Biochemist: The target is the copper homeostasis periplasmic binding protein CopC, from Oxalobacteraceae.

Its sequence: MALLLTLASATGGAWAHAALQSASPAASAVLAKAPKEIRLSFNEAVEGPFSKIALSDAQHAAVALPAVQLDAKNPKVMTVAVPPLKPGTYQVQWSTMTRDGHKTKGQYSFQVK

The starting minibinder: SPEAEAFMRRILASFAEILADYVQDGEDADQLMANHAEFLVRKVGIRRGQIPQFRREMRENIAGLPPELRRQVEPLIETVARFIERGLQ

Predicted structure:
């Protein structure tokens, strides 16, 4: 998580780039229960049409997810429902575009016991 | 206005990068092009009269890509342009 935020923080003037501010599950989390959703919060509003979340298991097999949704009341938050997950390590890959037109992406992992 | 033109150019630059990522990642991108055209029309304000500019700038934005990648992105640009021409549902 922190490394992705650091890489996304390049600035050339008055504009800030979108950075992933928090995630649920959190990066490197070890969960006793499989999550029912992935929730990503950014430091600025993002555009739903360009917002994607992909999930893969430790063998890099894709876990099918429905379309990402922006939170109806907070355009800085995107969510996706997650099917039941077996114990294991999972990689989240995300990408989006901010309203000011900046493309950004990142990845992180979590574990289900 | 100059501000609106600069904003559009920035969006189109990012959009070209996104299309290239779809191709490199093996995305089934065709199903996304209608949603992307809707964004360009409704949120960015691209009008039918600007479609030649859209095509020109998108081709310029991908000109530096490896030829194989560029050849795969070009049809996506045209698909988006056609959705913009038809208008949106």
């Amino acid at each position: 998580m922190a490394l992705l935020l650091t890489l996304a923080s390049a600035t050339g003037g008055a504009w800030a780039h979108a950075a992933l501010q928090s995630a649920s599950p959190a990066a490197s989390a070890v969960l006793a229960k499989a999550p029912k959703e992935i929730r990503l919060s950014f430091n600025e509003a993002v555009e739903g049409p360009f917002s994607k979340i992909a999930l893969s298991d430790a063998q890099h097999a894709a876990v099918a997810l429905p379309a990402v949704q922006l939170d109806a009341k907070n355009p800085k938050v995107m969510t996706v429902a997650v099917p039941p997950l077996k114990p294991g390590t999972y990689q989240v890959q995300w990408s989006t575009m901010t309203r000011d037109g900046h493309k950004t992406k990142g990845q992180y992992s979590f574990q289900v016991k | 206005s100059p501000e609106a033109e600069a904003f559009m150019r920035r969006i189109l630059a990012s959009f070209a990068e996104i299309l290239a990522d779809y191709v490199q990642d093996g995305e089934d991108a065709d199903q996304l092009m209608a949603n992307h055209a809707e964004f360009l029309v409704r949120k960015v304000g691209i009008r039918r009269g600007q479609i030649p500019q859209f095509r020109r700038e998108m081709r310029e934005n991908i000109a530096g890509l490896p030829p194989e990648l560029r050849r795969q992105v070009e049809p996506l640009i045209e698909t988006v342009a056609r959705f913009i021409e038809r208008g949106l549902q």

All structures and effects on binding here are computed predictions rather than measurements.

Is the binder substitution D21N a predicted improvement over the starting design?

Structural biologist: No, it is a large step backward in the predictions. D21, on the binder's first helix, forms salt bridges with target K103 and K105. Asparagine has a similar shape but no charge, and the variant cannot be placed reliably on CopC, so the attraction to those lysines probably matters. The starting design remains the reference, meaning the best design so far, on which each candidate is built.

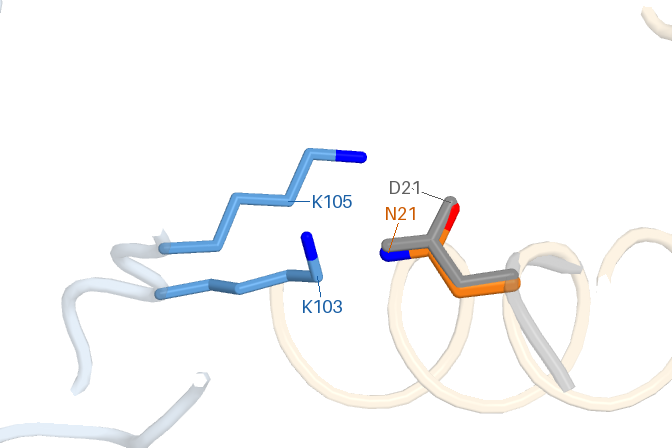
D21N laid onto the reference's pose, with the old side chain gray, the new one orange, and target K103 and K105 blue. Each close-up shows one of several predicted models, with close polar atoms joined by dashes; the text goes by what most predictions agree on, which may be fewer bonds.

Biochemist: In which direction does E27R push predicted binding?

Structural biologist: Steeply downward. E27 sits in a binder loop and makes a salt bridge with target K52. With arginine, no dependable binding arrangement emerges. The charge reversal presumably turns attraction to that lysine into repulsion.

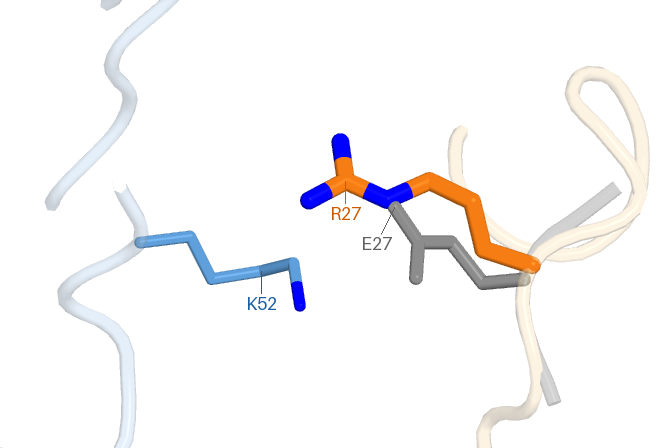
E27R laid onto the reference's pose, beside target K52.

Biochemist: After E17D, is binding expected to go down?

Structural biologist: Yes, it is expected to drop. E17 on the binder's first helix rests against target K103, while aspartate, one carbon shorter, only grazes it. Binder I11 gains contact with target M97, but that does not compensate. Since the charge is unchanged, reach seems to be the issue.

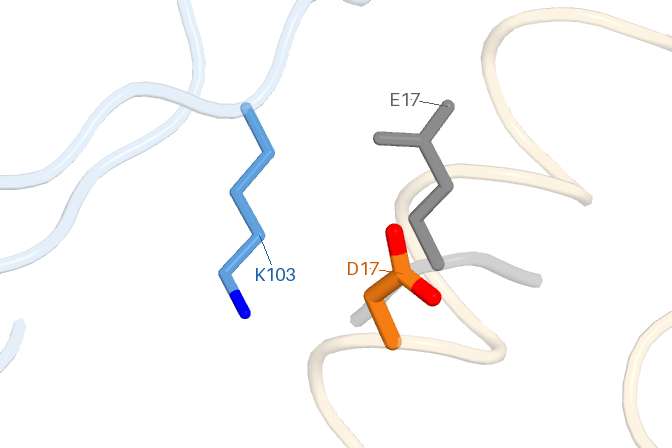
E17D with target K103.

Biochemist: Is the R10H candidate a weaker or stronger partner for CopC?

Structural biologist: Much weaker, by prediction. In the reference, R10 on the first helix hydrogen-bonds to the backbone of target D100 and lies against target H102. The candidate has no trustworthy placement to inspect, but histidine, shorter and mostly neutral, may be unable to reach that backbone.

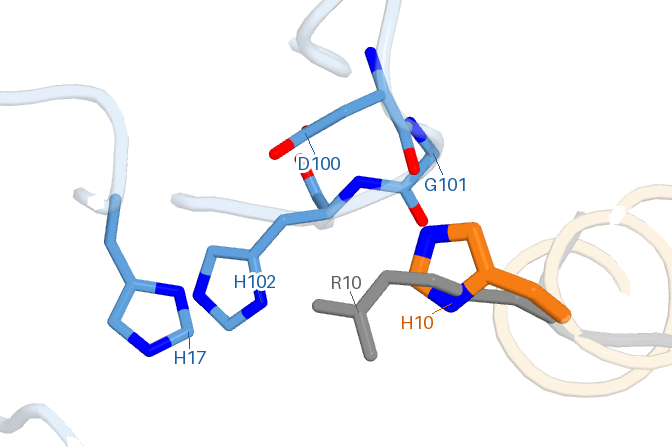
R10H laid onto the reference's pose, near target H17, D100, G101 and H102.

Biochemist: True or false: S14E is predicted to bind less tightly than the reference.

Structural biologist: True, and by a wide margin. S14, also on the binder's first helix, hydrogen-bonds to the backbone of target G101. Glutamate leaves the complex uncertain. It is longer, and its charged side chain cannot donate a hydrogen bond as serine's hydroxyl can, which may explain the loss.

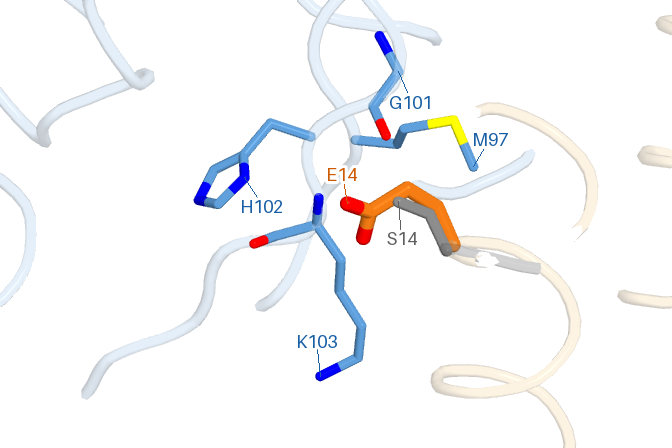
S14E laid onto the reference's pose, near target M97, G101, H102 and K103.

Biochemist: Hypothetically, would D21E make binding worse or better?

Structural biologist: Far worse, as modelled. Glutamate keeps the charge that binder D21 offers target K103 and K105, yet the candidate finds no convincing fit. Together with D21N, this suggests that the position needs both a negative charge and aspartate's shorter length.

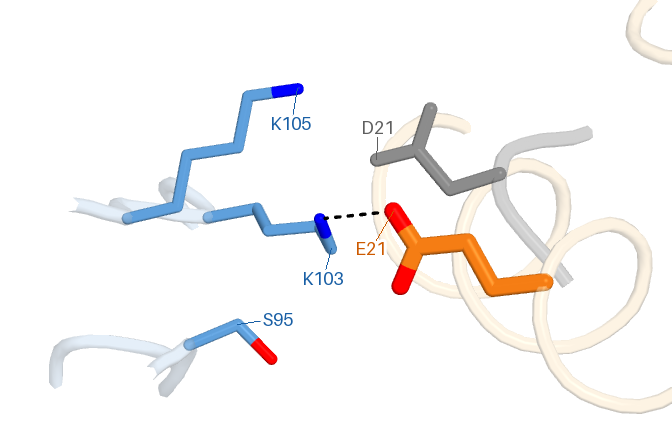
D21E with target S95, K103 and K105.

Biochemist: Does I18L improve on the reference?

Structural biologist: No, it is a major predicted setback. I18 on the binder's first helix nestles against target F50, M97 and K103. Leucine is just as large and similarly hydrophobic, but branches farther from the backbone, and the binder's placement becomes unreliable. The precise shape seems to count.

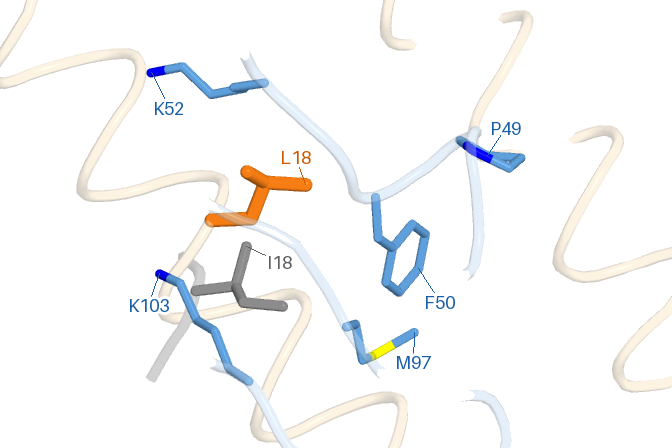
I18L with target P49, F50, K52, M97 and K103.

Biochemist: Which way does S14Q move binding?

Structural biologist: Sharply downward in the predictions. Glutamine could in principle donate the hydrogen bond that binder S14 makes to target G101, but no credible complex results. As glutamine is neutral, charge alone is unlikely to explain S14E; the extra length may hurt both.

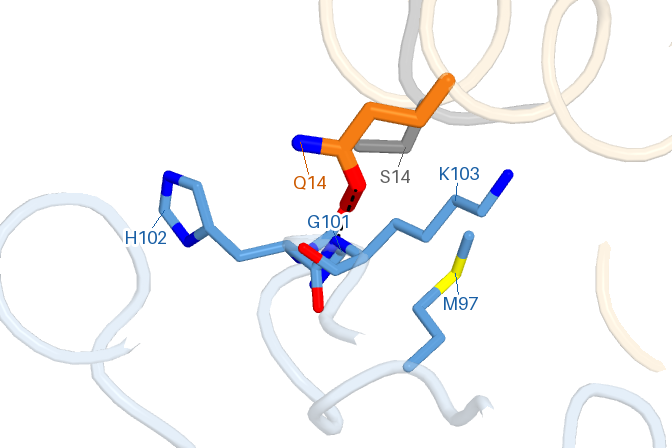
S14Q with target M97, G101, H102 and K103.

Biochemist: Does predicted binding fall after S14A?

Structural biologist: Yes, a long way. Alanine is small and favors helices, but lacks the hydroxyl that binder S14 can offer the backbone of target G101. The candidate has no settled position on CopC, so being small apparently isn't enough.

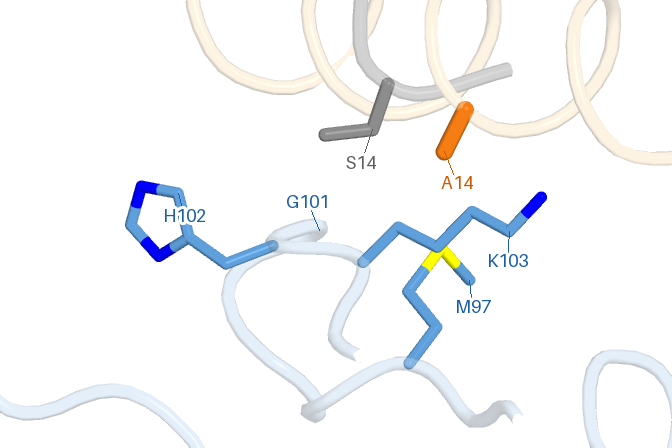
S14A with target M97, G101, H102 and K103.

Biochemist: Does S14G make a weaker or stronger partner?

Structural biologist: A far weaker one is predicted, again without a reliable arrangement. Glycine leaves no side chain to bond with target G101, and may also loosen the binder's helix. Like alanine, it points to the value of serine's hydroxyl.

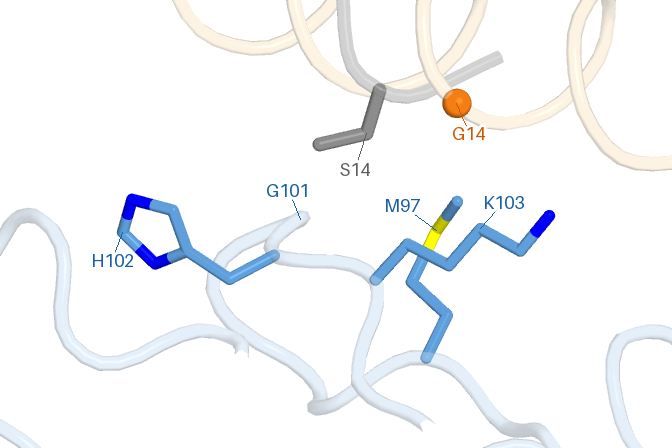
S14G with target M97, G101, H102 and K103.

Biochemist: True or false: N35S is expected to bind less tightly than the reference.

Structural biologist: False; it is expected to bind more tightly. N35, on the binder's second helix, only brushes target P49, and serine makes no consistent target contact in this candidate. Next door, binder H36 now settles against P49. The smaller side chain may let its neighbor approach, though the contacts don't fully explain the gain. N35S is carried forward in the new reference.

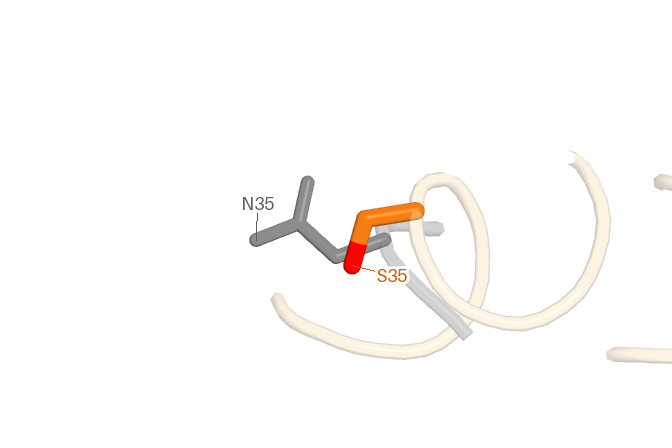
N35S, with no target residue close enough to be drawn.

Biochemist: Would I18V make this reference worse or better at binding?

Structural biologist: Much worse, by prediction. Valine, a carbon smaller, still touches target F50 and K103 but no longer reaches M97. Binder S14 picks up contact with M97, while binder F39 loses it and binder Y22 leaves target K52. With I18L, this suggests that both the size and the branching of isoleucine suit this spot.

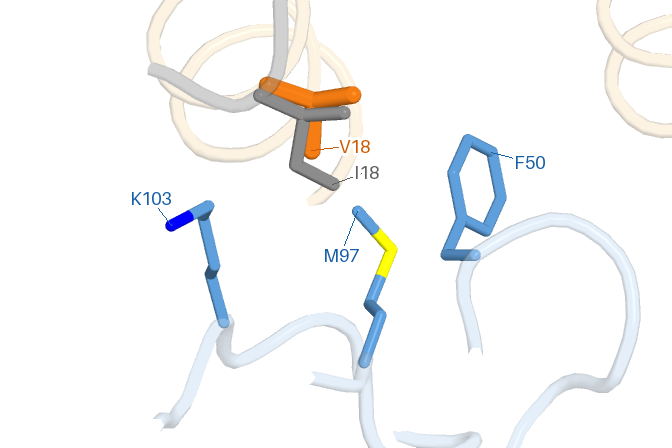
I18V with target F50, M97 and K103.

Biochemist: Is F7D an improvement over the reference?

Structural biologist: No, computed binding takes a big step backward. F7, early in the binder's first helix, lies against D100 in a target loop. Aspartate makes no lasting target contact, although binder R10 gains one with target G101. Losing the broad ring probably costs packing, and an acid is an unlikely match for D100.

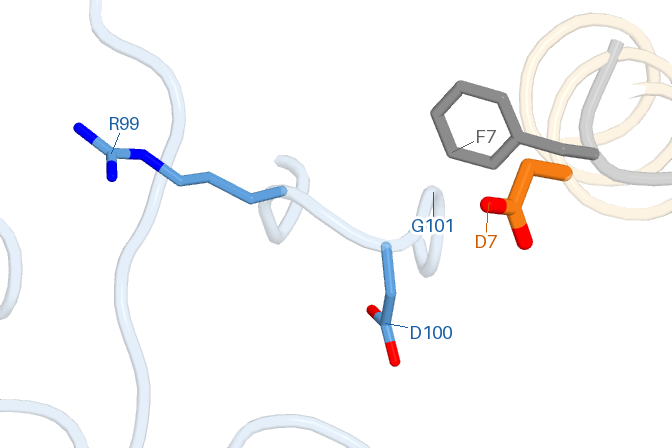
F7D with target R99, D100 and G101.

Biochemist: In which direction does H36M push binding?

Structural biologist: Upward, as modelled. H36 on the binder's second helix touches target P49 and F50; methionine keeps only F50. Elsewhere, binder I11, S14 and F15 all gain contact with target M97, and binder K43 is no longer close to the like-charged target R99. In exchange, binder I18 loses target F50 and binder Y22 loses target K52. A flexible, nonpolar side chain plausibly suits the F50 ring and lets the first helix settle around M97. H36M joins N35S in the reference.

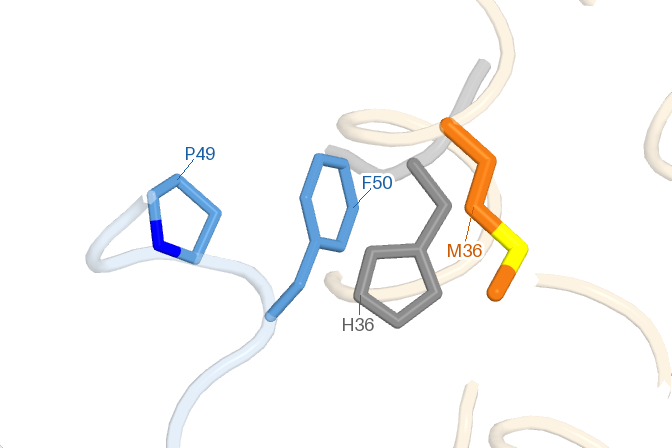
H36M with target P49 and F50.

Biochemist: With S14N, does predicted binding go down?

Structural biologist: Yes, it goes down. In this reference, binder S14 touches target M97 and hydrogen-bonds to the backbones of target G101 and K103. Asparagine keeps the M97 contact and the G101 bond, but merely leans on K103. Binder I11 also loses G101, and binder E17 and I18 lose K103. The larger amide may be nudging the helix away.

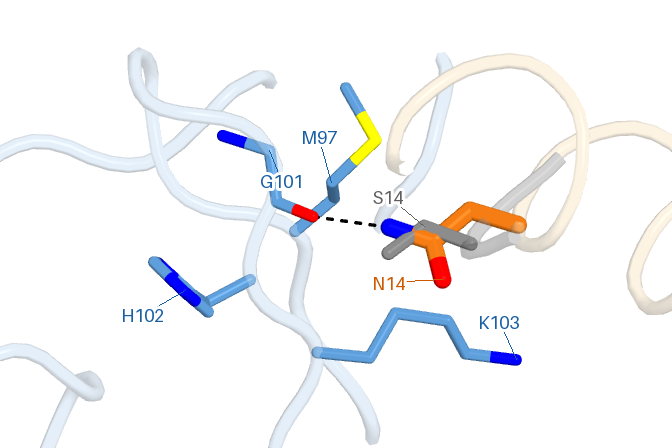
S14N with target M97, G101, H102 and K103.

Biochemist: Is the F15V candidate a weaker or stronger partner?

Structural biologist: Far weaker, the prediction says. F15 on the binder's first helix spans target F50 and M97, whereas valine holds no stable contact with CopC. Binder I11 loses M97, and binder S35 loses the contact with F50 that it has in the current reference. Binder I18 gains F50 and M97, and binder R10 gains target G101, but these apparently cannot replace a large ring on that hydrophobic patch.

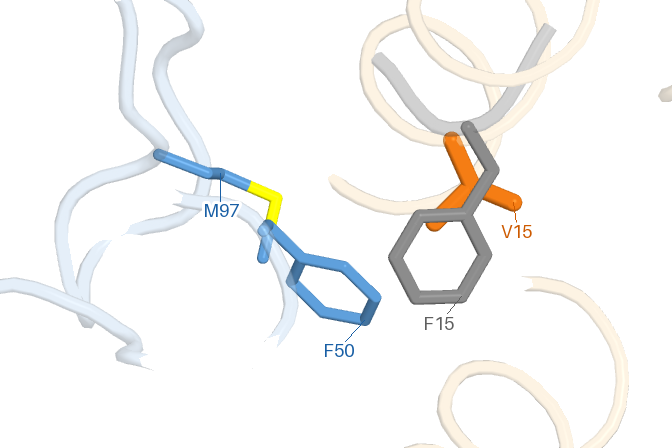
F15V with target F50 and M97.

Biochemist: True or false: E27V is modelled as binding less tightly than the reference.

Structural biologist: True, its predicted binding is weaker. In the binder's loop, E27 both lies along target K52 and forms a salt bridge with it. Valine, short and uncharged, does neither. As with E27R, the likely cost is the loss of an acidic partner for that lysine.

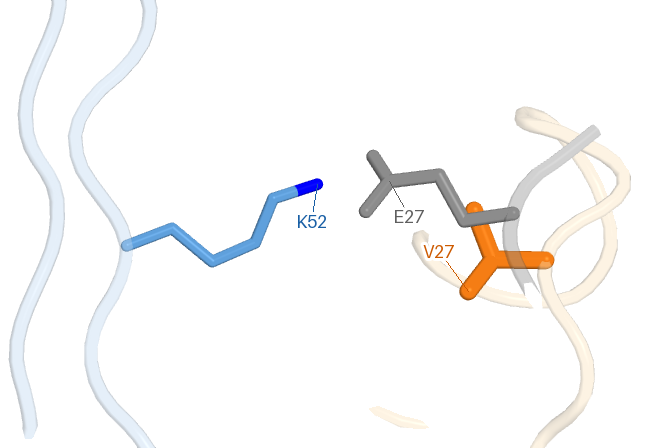
E27V with target K52.

Biochemist: Hypothetically, would S14R make binding worse or better?

Structural biologist: Worse, by prediction. Arginine lies against target M97 and K103, but gives up serine's hydrogen bonds to the target backbone and puts a positive charge beside K103. Binder D21 loses its salt bridge to that lysine, binder I18 trades K103 for target F50, and binder K43 is again near target R99. Bulk and repulsion probably both contribute. S14N and S14R fall less than the earlier substitutions here, but they start from a different reference, so these side chains are not necessarily better tolerated.

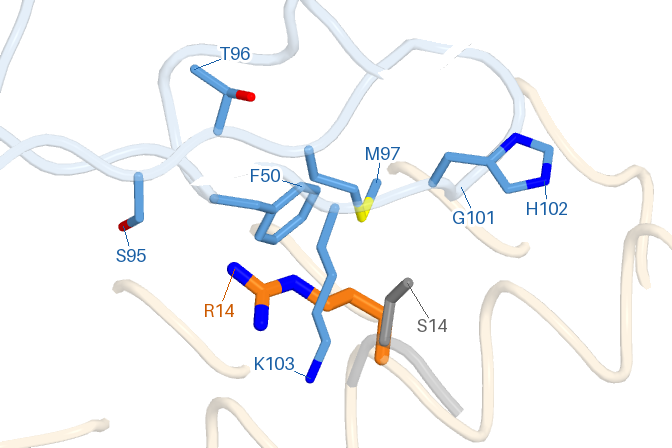
S14R with nearby target residues, including F50, M97, G101 and K103.

Biochemist: Which design is best overall?

Structural biologist: N35S+H36M, which is predicted to bind far better than the starting design and has a confidently modelled interface.

Its sequence: SPEAEAFMRRILASFAEILADYVQDGEDADQLMASMAEFLVRKVGIRRGQIPQFRREMRENIAGLPPELRRQVEPLIETVARFIERGLQ

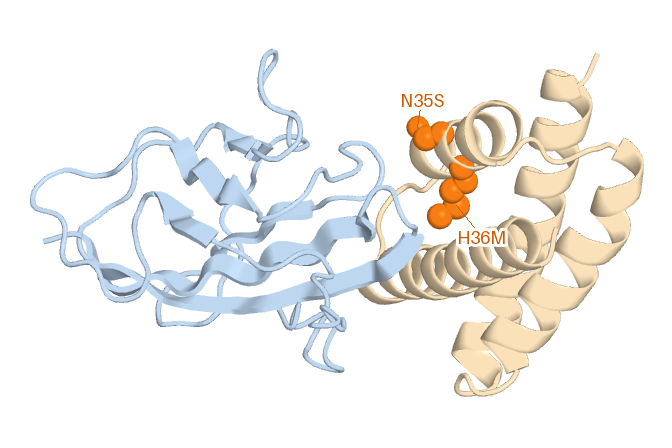
The whole final complex, with the target pale blue, the binder pale orange and the N35S+H36M side chains as orange spheres.

Biochemist: What does this target want from a binder?

Structural biologist: The predictions favor a first helix closely fitted to the target stretch from D100 to K103. On the binder, that means a ring at F7, arginine's reach at R10, and a small hydroxyl at S14 for bonding to the target backbone. They also favor acids of particular lengths facing the target's lysines: binder E17 and D21 at K103, and binder E27 at K52. Binder D25 pairs with K52 as well, though no candidate tests it.

Around target F50 and M97, they favor nonpolar cover, with a large ring at binder F15 and methionine at binder position 36, alongside a small serine at 35. Nearby, binder position 18 does best as isoleucine. Binder I11, L32 and F39 add to that cover, but their preferences are untested.

The predictions argue against removing or reversing the acidic charges, shrinking the hydrophobic side chains, and enlarging binder S14 or stripping its hydroxyl. Even swaps that look conservative, such as E17D, D21E and I18L, are disfavored, so this surface appears to demand the right length and shape as well as the right chemistry.